Tuning a minibinder against an EthD domain-containing protein from Laceyella

The binder covers a mostly helical surface of this Laceyella EthD domain-containing protein. Leucines and alanines form a hydrophobic patch, polar and charged side chains surround it, and a neighbouring strand offers backbone groups for hydrogen bonding. All structures and effects on binding here are a prediction model's presumably reasonable guesses, not measurements.

Target sequence: MYKTVGLYKRMDNEDQFYDYYTNVVVPQLLNIPGVLKVEVTRLHSTRASGDSTYFLMGETYFASYESFQRTLTTPEGKAALATALKESAEFLTAYVGQEESFKTNIFTKPHYIK

Starting binder, 89 residues: MSKAEELYEELKKLSKDEQMVVMALAVVSTYIKESGEDEEEIEKALEIAGKFLKNNGVEDPEEIVKKVKGYGIDELDKVADLLVEEMNK

A model of the two together, with the target as the first chain:
Amino acid sequence: MYKTVGLYKRMDNEDQFYDYYTNVVVPQLLNIPGVLKVEVTRLHSTRASGDSTYFLMGETYFASYESFQRTLTTPEGKAALATALKESAEFLTAYVGQEESFKTNIFTKPHYIK
Amino acid sequence: MSKAEELYEELKKLSKDEQMVVMALAVVSTYIKESGEDEEEIEKALEIAGKFLKNNGVEDPEEIVKKVKGYGIDELDKVADLLVEEMNK
Repeated sequence: MYKTVGLYKRMDNEDQFYDYYTNVVVPQLLNIPGVLKVEVTRLHSTRASGDSTYFLMGETYFASYESFQRTLTTPEGKAALATALKESAEFLTAYVGQEESFKTNIFTKPHYIK
Repeated sequence: MSKAEELYEELKKLSKDEQMVVMALAVVSTYIKESGEDEEEIEKALEIAGKFLKNNGVEDPEEIVKKVKGYGIDELDKVADLLVEEMNK
């Protein structure tokens, strides 16, 4: 699959932005023709300081690079992006990339329980 | 050459980061469409686009925003289409 990765920097009202993202942005992303799924990850620091650069990662999945690019020319795709950036444009770092998924092969790991 | 093609060529001279420029145009185009060309809302959209471009390391975001200012939704959407076609080559 192909995906976008949005990383949001630490901000003053993170809980409020998280709620806005999940309740307003995510439904708009899911409404875009060609979006396969959306994942939202709340990021936490692994450092002793407790600080991190980013607190939120949004991932939007597409079948292909071409499918992703065409969404940026559709009304739904443009509107979803504008909604995501309305109060957060200076916090968002955006990436695009080819996703490969590697999973445990359950046929090579016997099920010992029950 | 059309107004849109002239803007497209100007933006290509300013930035090689076509993906970020397309995303910035999408924001501006949406605000124009939803606001009915309200000048105050268009200025907000240009500010949002500039902040986004800057935060993503695009060189000279203010110059890009200046070039985009004053174009209508038809021109901006056509430029976005041209940039997308270029990226798909």

I label target residues as such, and all others belong to the binder. Binder helix 2 lies across the patch, with V22 on target L72, M23 on target L81 and A26 on target K78. Helix 3 sets I48 and F52 against target L85, while its N55 and N56 hydrogen bond to the target's strand backbone. Helix 5 reaches target K78 through D77 and target Q69 through V84. Each variant is made from the incumbent, meaning the best design so far, and compared with it.

1. The first variant combines S29A and E43D. S29 in helix 2 grazes target K78, and E43 in helix 3 has no lasting contact with the target. The pair is predicted to weaken binding, so the starting design stays. Neither new residue engages the target, and T30 loses its hydrogen bond to the backbone of target K78. Removing the serine hydroxyl may unsettle this part of helix 2, though aspartate's poorer helix propensity could also matter.

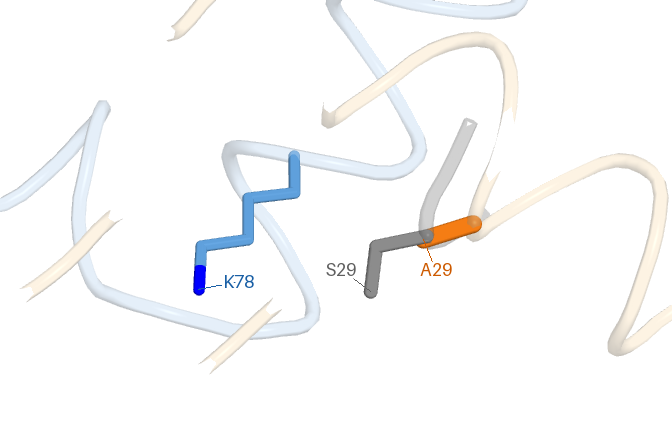
S29A beside target K78, with the old side chain gray, the new one orange and target residues blue. Dashes in these pictures mark polar contacts in a single prediction; some don't hold up in repeat predictions, and the text doesn't count them.

2. V84I adds a methylene to the helix 5 valine that rests against target Q69. In silico, this variant underperforms badly and is dropped. It cannot be placed on the target with confidence, so there are no new contacts to interpret. Perhaps the site has little room for anything larger than valine.

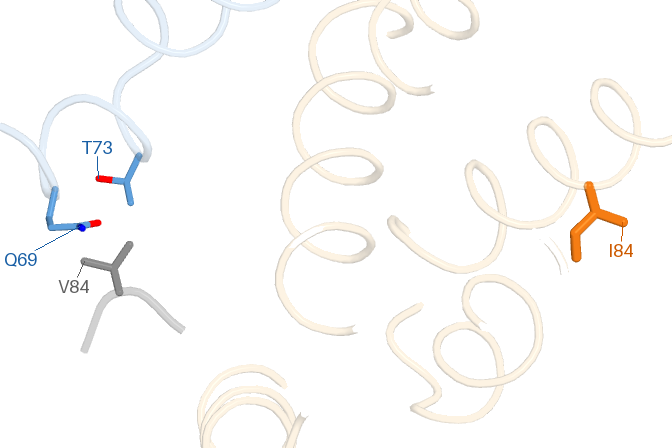
V84I near target Q69 and T73, with the variant laid onto the earlier design's pose.

3. I48A comes with G72S. I48 in helix 3 lies against target L85 and K86, whereas G72 sits in a loop without a steady target partner. Predicted binding weakens, and neither mutation is kept. A48 only brushes target A89, and S72 stays disengaged. V27 gains contact with target L85, but T30 loses its bond to the target backbone. Lost hydrophobic bulk is a plausible cause, although the loop change could contribute.

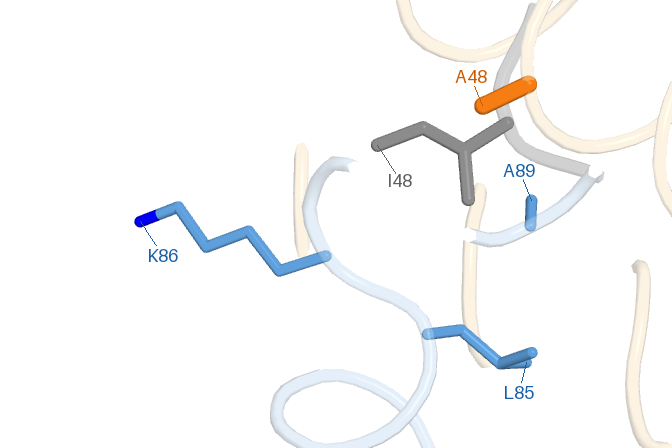
I48A with target L85, K86 and A89.

4. D74E and M87L both fall in helix 5, where D74 has no regular target contact and M87 lightly touches target Y65 and Q69. Together they are predicted to weaken binding greatly, leaving the incumbent in place. No reliable bound arrangement emerges. Both substitutions look conservative, and the contacts cannot tell us which does the damage.

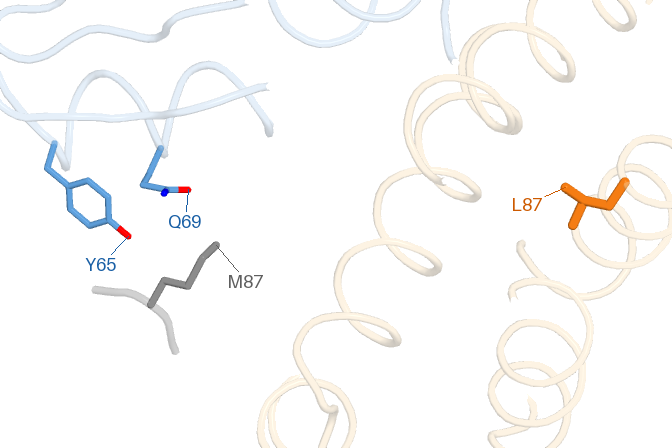
M87L near target Y65 and Q69, with the variant superimposed on the earlier design's pose.

5. D77N removes the charge from the helix 5 aspartate that forms a salt bridge with target K78. Predicted binding is essentially unchanged, and the incumbent keeps D77. The asparagine hydrogen bonds to the same lysine, which suggests that a neutral acceptor serves about as well as a negative charge here.

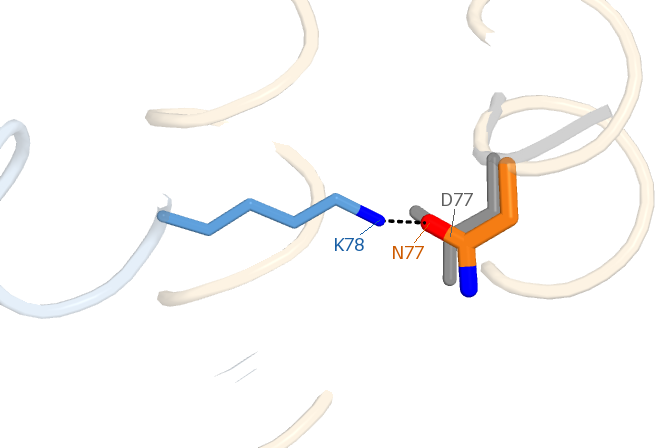
D77N next to target K78.

6. D81E lengthens a helix 5 side chain that only just reaches target T73. This variant outperforms the starting design in silico and becomes the incumbent. E81 now settles against target T73. Since the charge is the same, the gain probably comes from the extra reach, perhaps helped by glutamate's greater preference for helices.

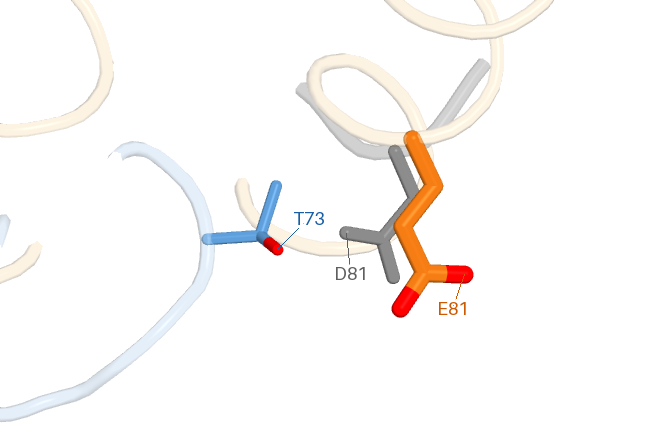
D81E beside target T73.

7. V22I is paired with the reversion E81D. V22 in helix 2 contacts target L72, and E81 contacts target T73. The computed result is much weaker binding, so both original residues remain. I22 still meets target L72, but M23 loses the contact it makes with that leucine in the incumbent, and D81 hardly reaches target T73. Undoing the previous gain probably explains part of the drop, and the larger isoleucine may also crowd its neighbour.

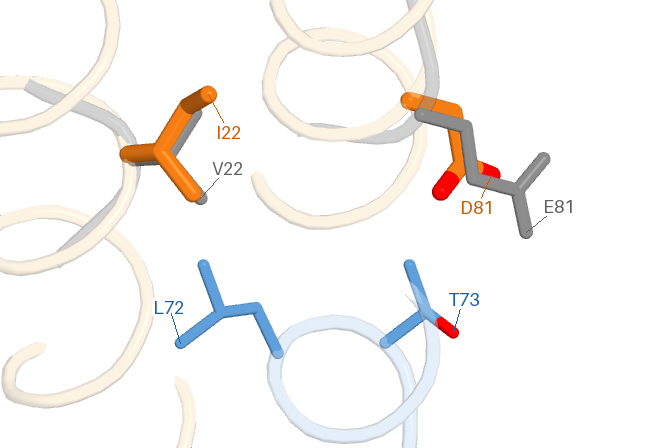
V22I and E81D with target L72 and T73.

8. I48A now appears alone, shortening the side chain that covers target L85 and K86. It underperforms the incumbent by a wide margin in silico and is discarded. A48 again just grazes target A89. Y31 picks up target A82, while K51 comes away from target A89. With no accompanying loop mutation, the loss belongs to position 48, most likely because alanine is too short to cover the target's leucine and the aliphatic stem of its lysine.

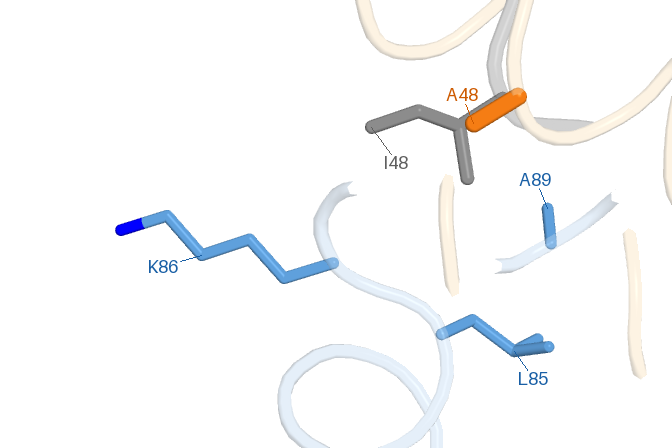
I48A shown against target L85, K86 and A89.

9. Q19M and F52D alter helices 2 and 3. Q19 lies on target F68 and hydrogen bonds to target Q69, while F52 covers target L85. The combination is predicted to weaken binding severely and is not kept. The binder adopts a different pose, in which neither new residue holds a target contact. Methionine cannot reproduce the amide's hydrogen bond, and aspartate brings a charge to a hydrophobic spot, so either could be responsible.

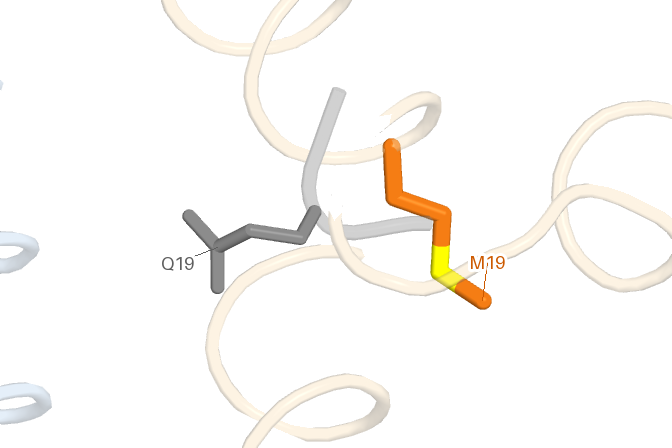
Q19M with the old binder laid onto the new pose and no target residue close enough to draw.

10. V27W and N88L introduce more hydrophobic surface. V27 in helix 2 sits on target L81, and N88 in helix 5 skims target Y65, E66 and Q69. The variant comes out about level in silico, so the incumbent stands. W27 spreads over target A82, L85 and K86, and L88 rests on target Y65, E66, Q69 and R70. V84 also gains target T73, and E85 forms a salt bridge with target R70. However, I48 loses target L85 and K86, and T30 loses its bond to the target backbone. The tryptophan seems to take over surface that I48 already covered, so gains and losses may cancel.

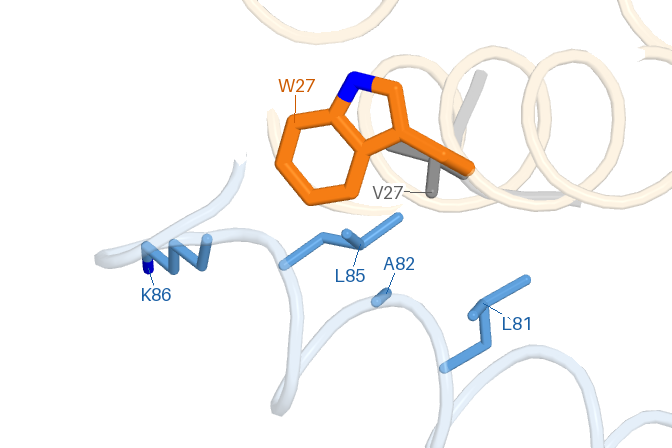
V27W with target L81, A82, L85 and K86.

11. A26I is combined with M87L. In this incumbent, A26 in helix 2 fits against target K78 and M87 rests on target Q69. Modelled binding weakens sharply, and both mutations are rejected. The pose shifts, leaving I26 without a steady partner and L87 only glancing off target Y65 and Q69. V27, V28 and Y31 find target K78, L81 and A82, respectively, but Q19 loses target F68 and Q69, and M20 loses target A94. A branched side chain may not fit where alanine did, although M87L was also part of the poor fourth variant.

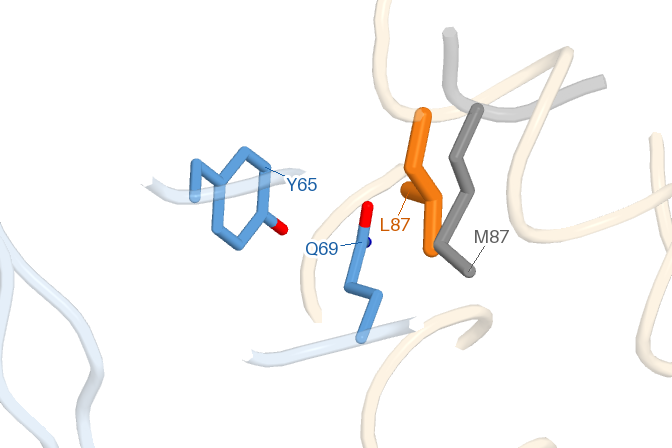
M87L beside target Y65 and Q69.

12. A26L and A80L enlarge two alanines, the first lying against target K78 and the second, in helix 5, just within reach of target T73. The variant underperforms in silico and is set aside. L80 rests on target T73, but L26 has no stable contact. V27 gains target L72 and K78, and T30 hydrogen bonds to that lysine, while Q19 and M20 lose the same partners as in variant 11. Seeing this with two different large residues suggests that position 26 needs to stay small.

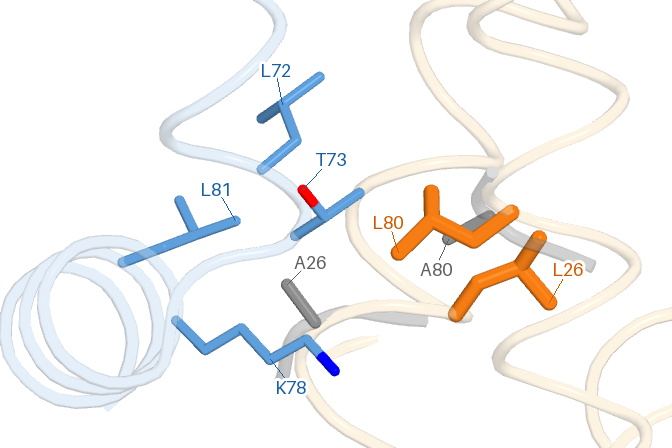
A80L and A26L with target L72, T73, K78 and L81.

13. K51L and E81N each remove a charge. K51 in helix 3 lies along target A89 and E90, and E81 meets target T73. A large loss of binding is predicted, so the incumbent is unchanged. The variant has no trustworthy pose to inspect. Leucine gives up a positive charge near target E90 and asparagine gives up glutamate's reach, but their shares of the loss are unknown.

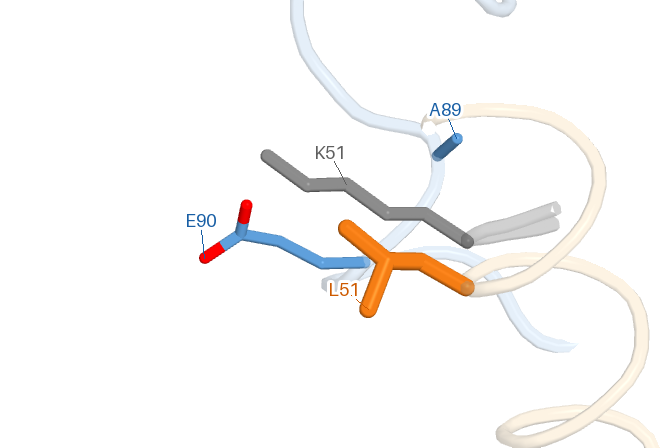
K51L near target A89 and E90.

14. D74E is tested by itself, at a helix 5 position with no persistent target contact. It is predicted to weaken binding, and D74 stays. E74 does not engage the target either, and V27 loses its contact with target L81. The contacts do not explain how the effect arises, but D74E may account for some of the loss in variant 4.

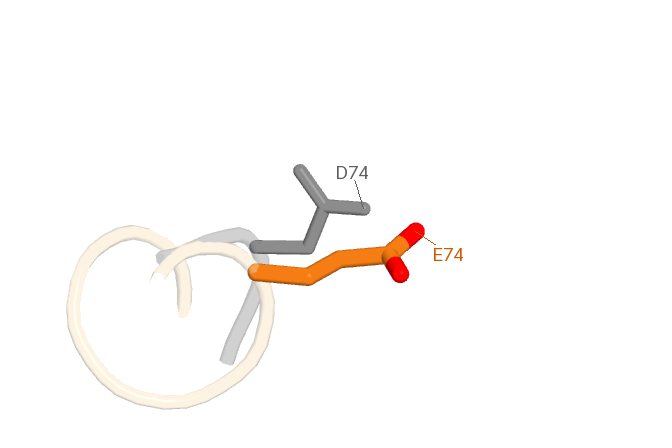
D74E, with no target residue near enough to be drawn.

15. D77E and V84F enlarge two helix 5 residues, the salt bridge partner of target K78 and the valine on target Q69. This variant falls far behind in silico and is dropped. E77 no longer holds the lysine, F84 lies on target L72 and T73 instead, and Q19 loses its hydrogen bond to target Q69. Together with V84I, this hints at a size limit at position 84, though the missing salt bridge may matter too.

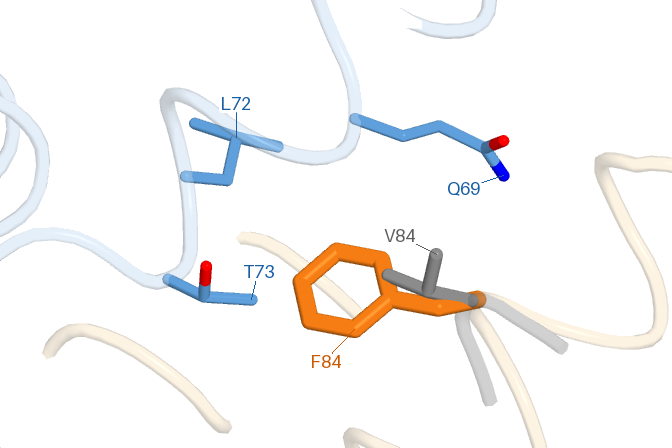
V84F with target Q69, L72 and T73.

16. T30S is paired with A80L. T30 in helix 2 hydrogen bonds to the backbone of target K78 and touches target A82, while A80 grazes target T73. The pair is predicted to strengthen binding, and both mutations join E81 in a new incumbent. S30 lies against target K78, and L80 lightly touches target L72, T73 and K78. S29 now rests on that lysine and hydrogen bonds to it, and V27 gains target A82, although M23 loses target L72. Removing threonine's methyl may let helix 2 settle more closely, with leucine filling space nearby. Neither mutation is tested alone, so the credit goes to the pair.

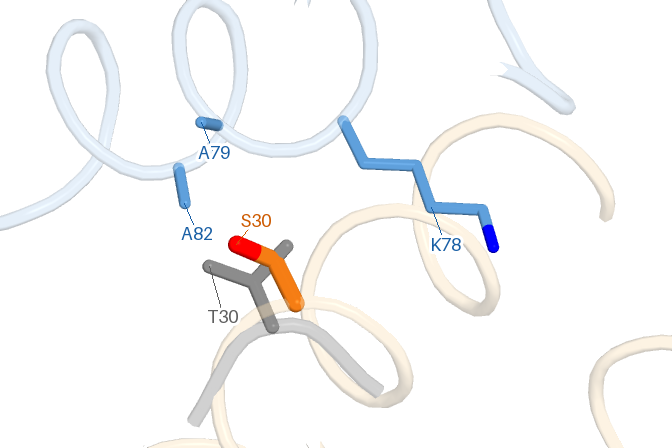
T30S with target K78, A79 and A82.

17. V27S puts a small polar residue in place of the helix 2 valine that now covers target L81 and A82. The variant underperforms heavily in silico, and V27 is retained. S27 moves to target L72 and hydrogen bonds to its backbone. M20 gains target Y65 and F68, and M23 trades target L81 for target Q69. Meanwhile V22 leaves target L72, and Q19 loses its bond to target Q69. Helix 2 appears to slip out of place without a hydrophobic residue at this position.

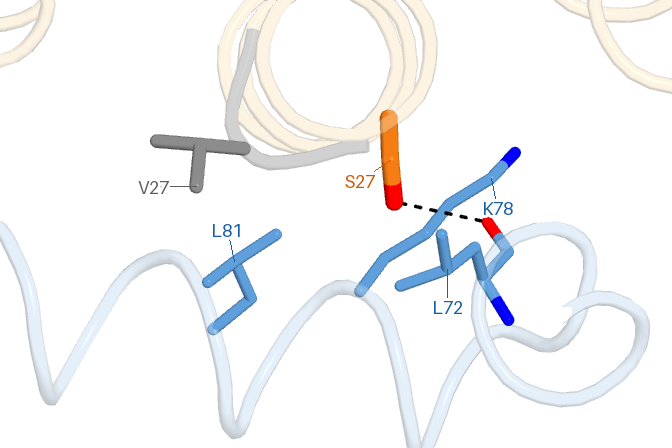
V27S with target L72, K78 and L81, and the old binder laid onto the new pose.

The best design overall is variant 16, which carries T30S, A80L and D81E. It far outperforms the starting design in silico, and its interface is predicted with confidence.

Final binder: MSKAEELYEELKKLSKDEQMVVMALAVVSSYIKESGEDEEEIEKALEIAGKFLKNNGVEDPEEIVKKVKGYGIDELDKVLELLVEEMNK

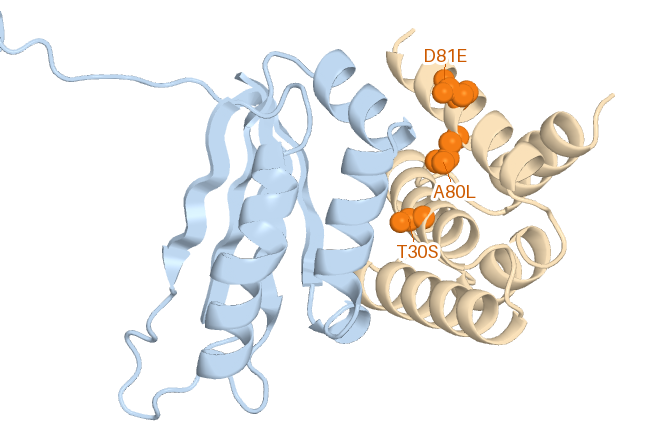
The whole final complex, with the target pale blue, the binder pale orange and side chains that differ from the start shown as orange spheres.

For this target, the predictions favor a hydrophobic centre with closely matched side chain sizes. V22 covers target L72, M23 and V27 cover target L81, and I48 and F52 cover target L85. The clearest evidence is at position 48, where alanine is too little, and position 27, where serine fares badly. Tryptophan at 27 is tolerated alongside N88L but brings no net gain. Alanine looks preferable at 26, and serine at 30 is favored when paired with leucine at 80.

Around that centre, the models favor polar partners. Target K78 takes a hydrogen bond from S29 and a salt bridge from D77, where asparagine does about as well, and target Q69 pairs with Q19. N55 and N56 bond to the target's strand backbone, though no variant tests them. Glutamate is preferred to aspartate at 81, even though it is not among the final design's main contacts, and valine is the best residue tried at 84.

The predictions argue against enlarging positions 26 and 84, stripping hydrophobic bulk from 27 or 48, and making the seemingly harmless D74E. On the weaker evidence of paired mutations, they also discourage a charge at 52 and leucine at 51 or 87. They favor modest adjustments that keep helices 2 and 3 seated on the target's leucine patch.